# Antibody Fv variants against uncultured bacterium extrachromosomal DNA RGI00347

Target, the protein from uncultured bacterium extrachromosomal DNA RGI00347: MELSDVKDKQALSEQLERYSIIADQLADNIQDLGKLEIARDQIKDIETAKSMIYRASRTLSMVAEDLKED

Starting Fv, with heavy chain (HC) and light chain (LC) each numbered sequentially: VH: EVQLQQSGPGLVKPSQTLSLTCAISGDSVSSSGTSWNWIRQSPSRGLEWLGRTYYKSSWKNDYAVSVKSRITINPDTSKNQFSLQLNSVTPEDTAVYYCARFVDGLDDDVDDDDLAVWGQGTMVTVSS VL: QAVVTQPASVSGSPGQSITISCTGTSSGTGRILFVSWYQQHPGKAPKLIIYEHDKRPSGISYRFSGSKSGNTASLTISGLQAEDEANYYCSSETKKISFGGGTKVTVL

Modelled complex:
Amino acid sequence: MELSDVKDKQALSEQLERYSIIADQLADNIQDLGKLEIARDQIKDIETAKSMIYRASRTLSMVAEDLKED
Amino acid sequence: EVQLQQSGPGLVKPSQTLSLTCAISGDSVSSSGTSWNWIRQSPSRGLEWLGRTYYKSSWKNDYAVSVKSRITINPDTSKNQFSLQLNSVTPEDTAVYYCARFVDGLDDDVDDDDLAVWGQGTMVTVSS
Amino acid sequence: QAVVTQPASVSGSPGQSITISCTGTSSGTGRILFVSWYQQHPGKAPKLIIYEHDKRPSGISYRFSGSKSGNTASLTISGLQAEDEANYYCSSETKKISFGGGTKVTVL
Repeated sequence: MELSDVKDKQALSEQLERYSIIADQLADNIQDLGKLEIARDQIKDIETAKSMIYRASRTLSMVAEDLKED
Repeated sequence: EVQLQQSGPGLVKPSQTLSLTCAISGDSVSSSGTSWNWIRQSPSRGLEWLGRTYYKSSWKNDYAVSVKSRITINPDTSKNQFSLQLNSVTPEDTAVYYCARFVDGLDDDVDDDDLAVWGQGTMVTVSS
Repeated sequence: QAVVTQPASVSGSPGQSITISCTGTSSGTGRILFVSWYQQHPGKAPKLIIYEHDKRPSGISYRFSGSKSGNTASLTISGLQAEDEANYYCSSETKKISFGGGTKVTVL
């Protein structure tokens, strides 16, 4: 993505929604890693990171929606 | 503990405005990290979120698309309440109306049974 | 506003496990984010039992668990008991909140 391609609110909204989707997939993948037996001693910290990324994903989606609704 | 008490008329004529009030105890309507919501429930549509008000640097509102043209939700900081006004009602607006307090997630992991608090519900019938 | 779909009913025998799905619609923008689950007994307001996909509020039985993968969230009730007979709703939240249509759980 090039910053010069983000020319208006609609384009910004679309890019933020793409990043929201990526963040959500990342959090899902981190959740799966936390299920591994070798991760059991770190599960609390892994779950914390997962939660923070899900929250960031939601925030990006909310901002994308605000930009479309004026 | 946070409690929500609803009030308002249970019968409204078509074309009139439905008005409900939700009184808050145990928290402030201007608290950060909380939102003040109206949800309704009918047999044909189940639970339907209508909208919310919350304070974040200024007062904000989010409304469901289905009612956006007819709905207003207002805080009242002096009475520690928030209200619902739904204009131009029809019999399809007949439902049990709930107010609810939802807490936006907290990083300190407060396992709090107050994360979602609902009022007792108000049956509103829209009929001639 | 996103539409989420639940089965209309699920049944199980006492002591068994059941799972209720909550799926974003495939039409358009049917993403699910920040899923919560509510239990509602007749005549009462809904009660939060799962938030943020898989977190359990204080006071909610460990028999209730939630999960999410991609566009589907699930509520699992293990050790099914008579008092679990109720309606269950998922919700998805971004700027707006969308509730599923609800699932009637019957304990046989």

All structures and substitution effects described here were inferred from computational predictions, not measured.

## HC L106P and LC E52D

HC Leu106, in CDR-H3, only grazed target Arg55, while LC Glu52, in CDR-L2, formed a salt bridge with that arginine. Together, the substitutions pushed predicted binding downward, and the starting design remained the baseline.

HC Pro106 was just as peripheral, and LC Asp52 kept the bridge, so the contacts did not explain the loss. Proline may have constrained the loop, or the shorter acid may have reached its partner less comfortably.

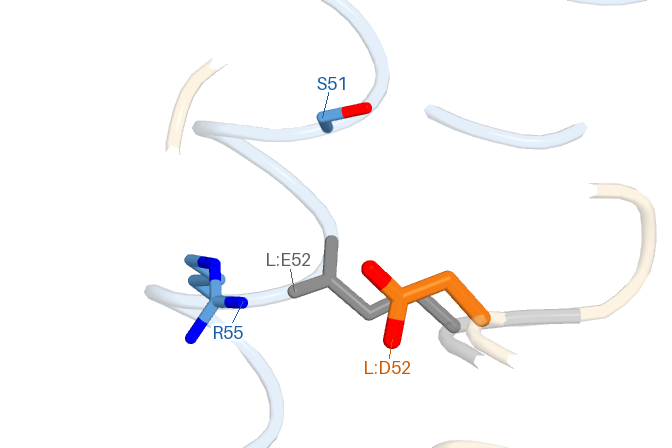
LC E52D, with the old side chain in gray, the new one in orange, and target Ser51 and Arg55 in blue. In every panel, a dashed line is a polar contact in that particular model; the description keeps to bonds found in a majority of the models.

## HC R52K and LC L33F

HC Arg52, in CDR-H2, brushed target Met62, and LC Leu33, in CDR-L1, rested against target Asp24. The predicted effect on binding was an improvement, and this variant became the baseline.

HC Lys52 made no lasting contact, but LC Phe33 lay against target Arg58 and Ser61. The backbones of LC Glu93 and Thr94 gained hydrogen bonds to target Arg58, although LC Lys96 lost its salt bridges. An aromatic face beside an arginine is plausibly a better match than leucine beside a carboxylate, but the two substitutions were not separated.

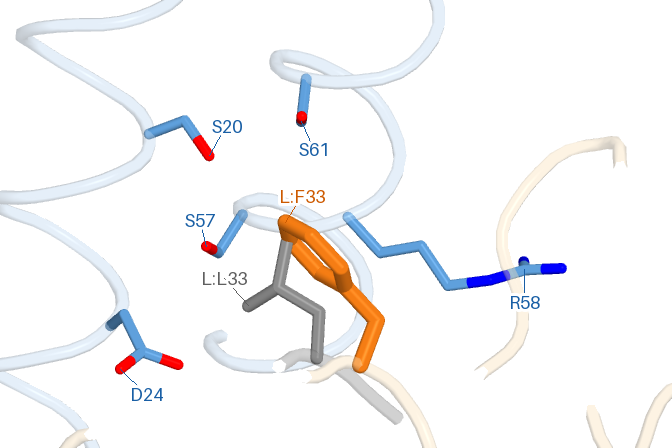
LC L33F with target Ser20, Asp24, Ser57, Arg58 and Ser61.

## LC R31Y and LC D54Y

LC Arg31, in CDR-L1, formed a salt bridge with target Glu17, hydrogen-bonded to target Ser20 and Ser57, and leaned on target Ile21. LC Asp54, in CDR-L2, paired with target Lys50. With both replaced by tyrosine, the complex was predicted to be much less stable, and the baseline stood.

LC Tyr31 lay against target Ile21 and hydrogen-bonded to target Asp24, while LC Tyr54 met target Lys50 and Tyr54. This packing probably could not repay the loss of both salt bridges and the serine hydrogen bonds.

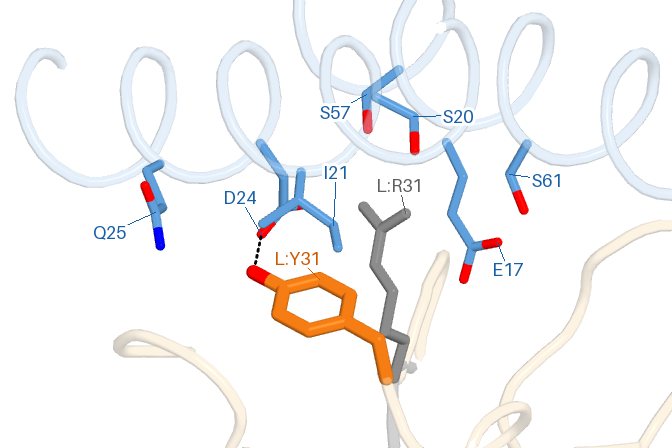
LC R31Y with target Glu17, Ser20, Ile21, Asp24 and Ser57.

## HC D104Y and LC D54L

HC Asp104, in CDR-H3, had only a glancing contact with target Arg58, and LC Asp54 held its bridge to target Lys50. Modelling suggested far poorer binding, so neither substitution was kept.

HC Tyr104 found no stable partner, and LC Leu54 touched the lysine without balancing its charge. Both variants lacking LC Asp54 had now fallen sharply, which pointed to that ion pair, though each carried a second change.

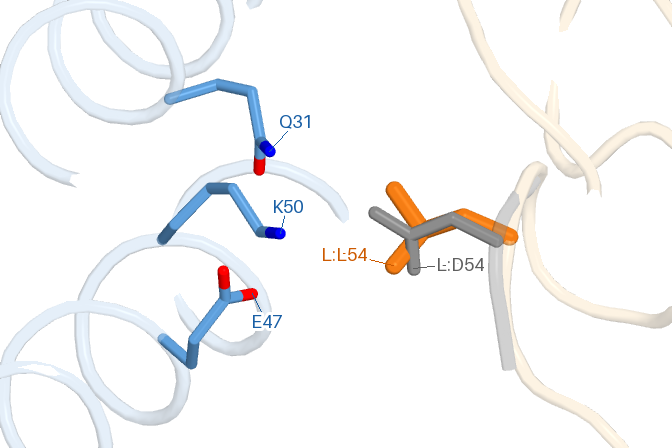
LC D54L with target Gln31, Glu47 and Lys50.

## HC G105E and LC T94S

HC Gly105, in CDR-H3, hydrogen-bonded through its backbone to target Arg55. LC Thr94, in CDR-L3, did the same with target Arg58 and also touched target Met62. In this variant the predicted interaction was roughly preserved, and the baseline did not change.

HC Glu105 had no persistent contact, while LC Ser94 kept the backbone bond but left the methionine. Neither the glycine's bond nor the threonine's methyl group seemed essential.

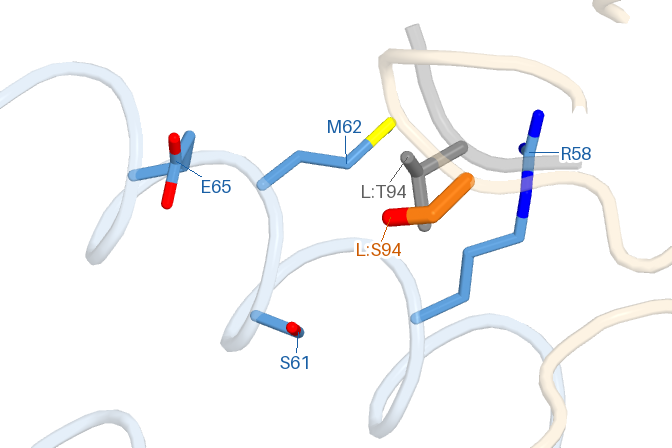
LC T94S with target Arg58, Ser61, Met62 and Glu65.

## HC L106E and LC R31W

In the baseline, HC Leu106 lay against target Arg55, and LC Arg31 held its network around target Glu17 and Ser20. These substitutions drove predicted binding down and were dropped.

HC Glu106 scarcely reached the arginine and formed no salt bridge. LC Trp31 covered target Ile21, Asp24 and Gln25 and hydrogen-bonded to the aspartate. As with tyrosine, the ring apparently made a poor exchange for the charged network, though lost leucine packing may have contributed.

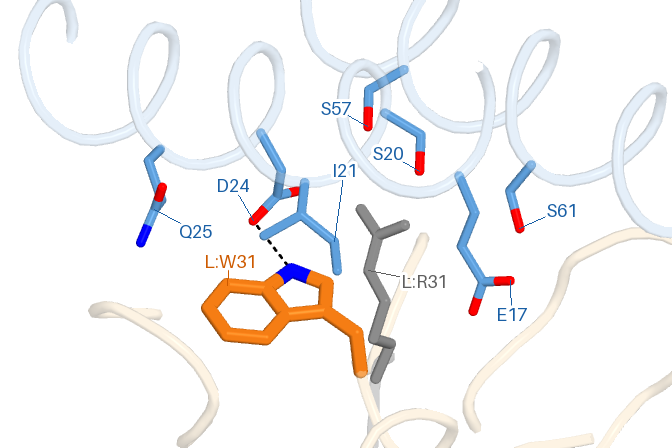
LC R31W with target Glu17, Ser20, Ile21, Asp24 and Gln25.

## LC R31Y and LC F33S

Both positions lay in CDR-L1, where LC Arg31 bridged to target Glu17 and LC Phe33 covered target Arg58 and Ser61. Judged against the baseline, the computed effect was a reduction in binding, and the pair was set aside.

LC Tyr31 again settled by target Ile21 and Asp24. LC Ser33 hardly reached target Arg58, which also lost its salt bridge to LC Glu93. The loop had probably weakened its hold on two patches at once.

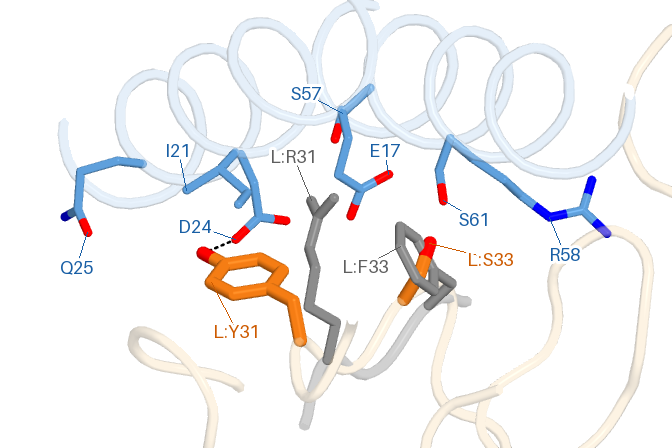
LC R31Y and F33S with target Glu17, Ile21, Asp24, Arg58 and Ser61.

## HC G105F and LC R31F

HC Gly105 had its backbone bond to target Arg55, and LC Arg31 its polar contacts with target Glu17, Ser20 and Ser57. With phenylalanine at both positions, the complex was expected to be about as stable as before, and the baseline was retained.

LC Phe31 merely grazed target Ile21, but HC Phe105 reached target Met62 and the backbone of HC Asp104 bonded to target Arg58. These HC gains may have offset the missing arginine network, so the result did not show that LC Phe31 was harmless on its own.

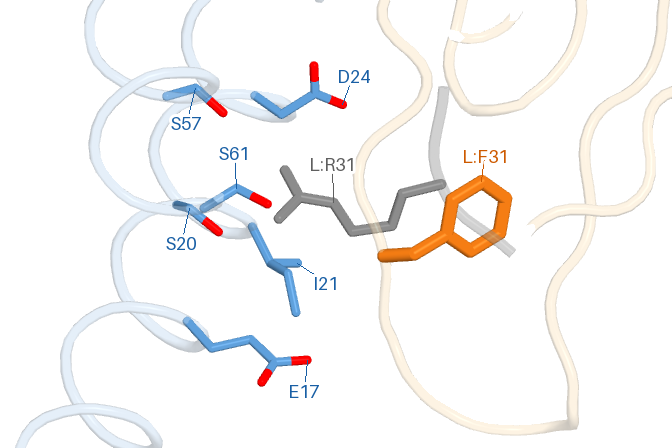
LC R31F with target Glu17, Ser20, Ile21 and Ser57.

## LC F33Y and LC F34Q

LC Phe33 sat against target Arg58 and Ser61, and its CDR-L1 neighbor LC Phe34 against target Arg55 and Arg58. The prediction suggested essentially unchanged binding, and neither substitution was carried forward.

LC Tyr33 left the arginine but stayed on the serine and hydrogen-bonded to target Glu17. LC Gln34 retained only target Arg58. The new polar contact may have balanced the lost packing.

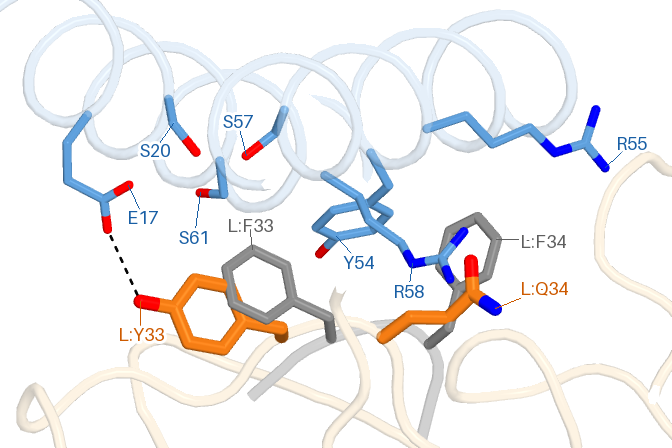
LC F33Y and F34Q with target Glu17, Arg55, Arg58 and Ser61.

## LC F34L and LC E93L

LC Phe34 lay across target Arg55 and Arg58. LC Glu93, in CDR-L3, held target Arg58 through both a salt bridge and a backbone hydrogen bond. In the double-leucine variant the modelled interaction was strengthened, making it the new baseline.

LC Leu34 kept both arginines and added target Tyr54. LC Leu93 retained the backbone bond and lay along target Arg58. An arginine has a long aliphatic stem, and enclosing it in nonpolar side chains may have been worth more than the ion pair, although the credit belonged to both substitutions jointly.

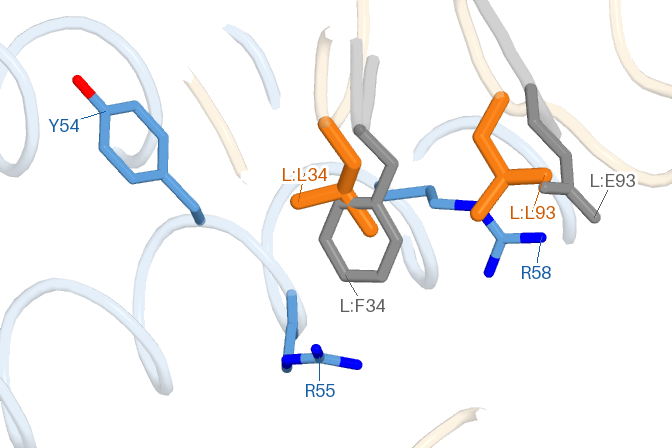
LC F34L and E93L with target Tyr54, Arg55 and Arg58.

## LC R31Y and LC T94I

LC Arg31 still engaged target Glu17, Ser20, Ile21 and Ser57, while LC Thr94 offered just a backbone bond to target Arg58. The two substitutions pushed predicted binding sharply downward and were discarded.

LC Ile94 kept that bond and added contacts with target Ser61 and Met62. LC Tyr31 again turned to target Asp24, while LC Phe33 slipped off target Arg58 and LC Leu34 off target Arg55. Loss of the arginine network, with a shift of CDR-L1, was a likely cause, though isoleucine may also have crowded the site.

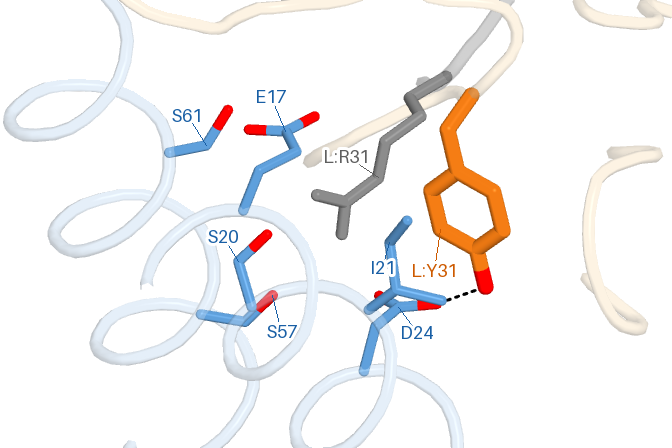
LC R31Y with target Glu17, Ser20, Ile21, Asp24 and Ser57.

## HC G105E and LC H53F

HC Gly105 made its backbone bond to target Arg55, and LC His53, in CDR-L2, rested on target Tyr54. Relative to the baseline, predicted binding improved, and both substitutions were adopted.

HC Glu105 again had no regular partner, and HC Asp104 lost a salt bridge to target Arg55. LC Phe53 stayed on the tyrosine, where a less polar ring may have fitted better. G105E had earlier been part of a neutral pair, which hinted at H53F as the source of the gain without isolating it.

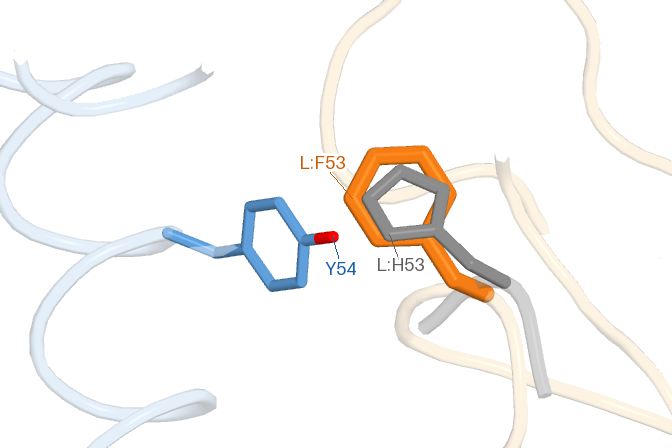
LC H53F with target Tyr54.

## HC D107W and LC F33D

HC Asp107, in CDR-H3, was at the fringe of target Arg55, whereas LC Phe33 now spanned target Arg58, Ser61 and Met62. With these substitutions the complex was predicted to be far less stable, so the baseline held.

HC Trp107 gained contacts with target Arg55 and Ala56. LC Asp33 touched only target Arg58, without a salt bridge, and LC Leu93 lost its packing there. The nonpolar cover over that arginine had probably come apart, and removing an acid near target Arg55 may have added to the cost.

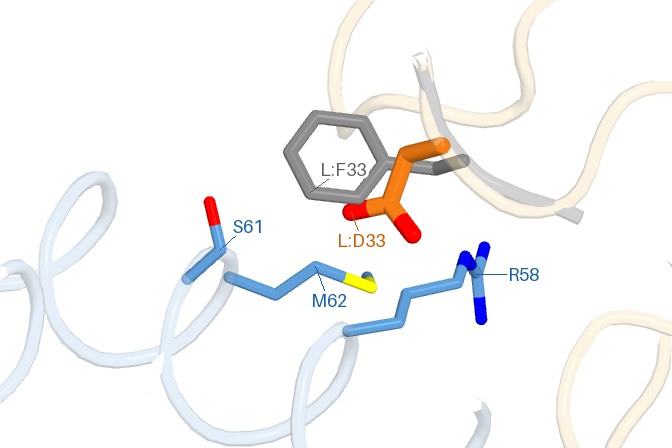
LC F33D with target Arg58, Ser61 and Met62.

## LC E52W and LC L93E

LC Glu52 paired with target Arg55, and LC Leu93 lay along target Arg58 while bonding to it through the backbone. Modelling suggested poorer binding, and the variant was not kept.

LC Trp52 contacted target Ser51 and Arg55 but gave up the ion pair. LC Glu93 restored the original salt bridge at the expense of the packing and the backbone bond. The result was consistent with target Arg55 preferring an acid and target Arg58 a nonpolar neighbor.

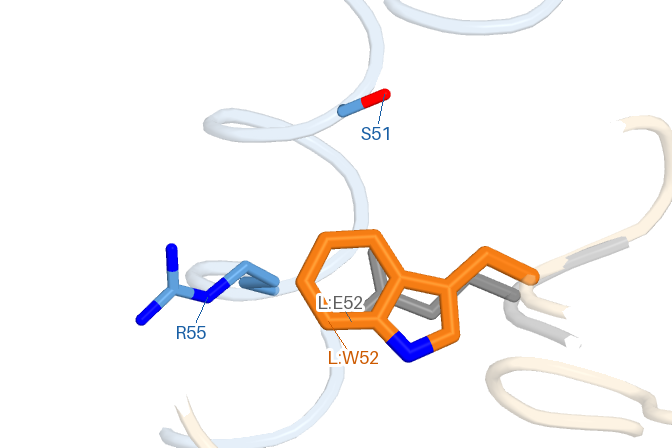
LC E52W with target Ser51 and Arg55.

## LC R31S and LC L93Y

LC Arg31 held its network around target Glu17, and LC Leu93 flanked target Arg58. In this variant the predicted interaction was weakened, leaving the baseline in place.

LC Tyr93 still lay against the arginine and hydrogen-bonded to it, but LC Ser31 made only a faint contact with target Ile21. The short serine could not span the distance that arginine had, which seemed the likelier source of the loss.

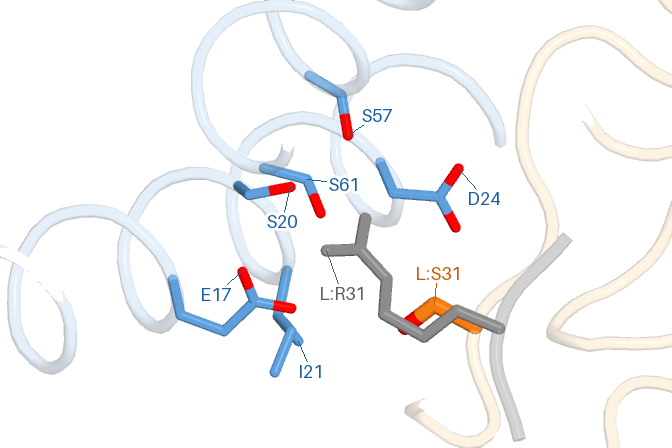
LC R31S with target Glu17, Ser20, Ile21 and Ser57.

## The final design

The best design carried HC R52K and G105E with LC L33F, F34L, H53F and E93L. It was predicted to bind far better than the starting Fv, with a confidently modelled interface.

Final sequence: VH: EVQLQQSGPGLVKPSQTLSLTCAISGDSVSSSGTSWNWIRQSPSRGLEWLGKTYYKSSWKNDYAVSVKSRITINPDTSKNQFSLQLNSVTPEDTAVYYCARFVDELDDDVDDDDLAVWGQGTMVTVSS VL: QAVVTQPASVSGSPGQSITISCTGTSSGTGRIFLVSWYQQHPGKAPKLIIYEFDKRPSGISYRFSGSKSGNTASLTISGLQAEDEANYYCSSLTKKISFGGGTKVTVL

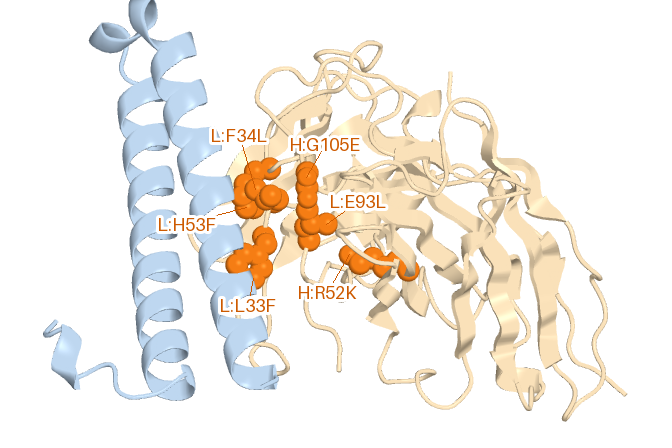
The final complex, with the target in pale blue, the binder in pale orange and the side chains that differ from the start as orange spheres.

## What the predictions favored

The LC carried nearly all of this helical interface. At its center, the predictions favored nonpolar side chains: an aromatic ring at LC position 33 over target Arg58, Ser61 and Met62, leucines at LC positions 34 and 93 around target Arg58, and phenylalanine at LC position 53 against target Tyr54.

Around that center, they favored complementary charges, with LC Arg31 reaching target Glu17 and nearby serines, LC Asp54 pairing with target Lys50, and LC Glu52 with target Arg55. The final model also paired LC Lys68 with target Asp24 and Asp28, LC Lys95 with target Asp66, and HC Asp108 with target Arg55, though none of these binder positions was varied.

Since substitutions always came in pairs, these preferences remained inferences. The predictions argued against small polar or acidic residues at LC position 33, against replacing LC Glu52 or Asp54, and against removing LC Arg31, whose loss was tolerated only alongside HC G105F. Added bulk generally did not make up for a lost salt bridge at those sites, and trading an acid for leucine was part of a predicted gain only beside target Arg58.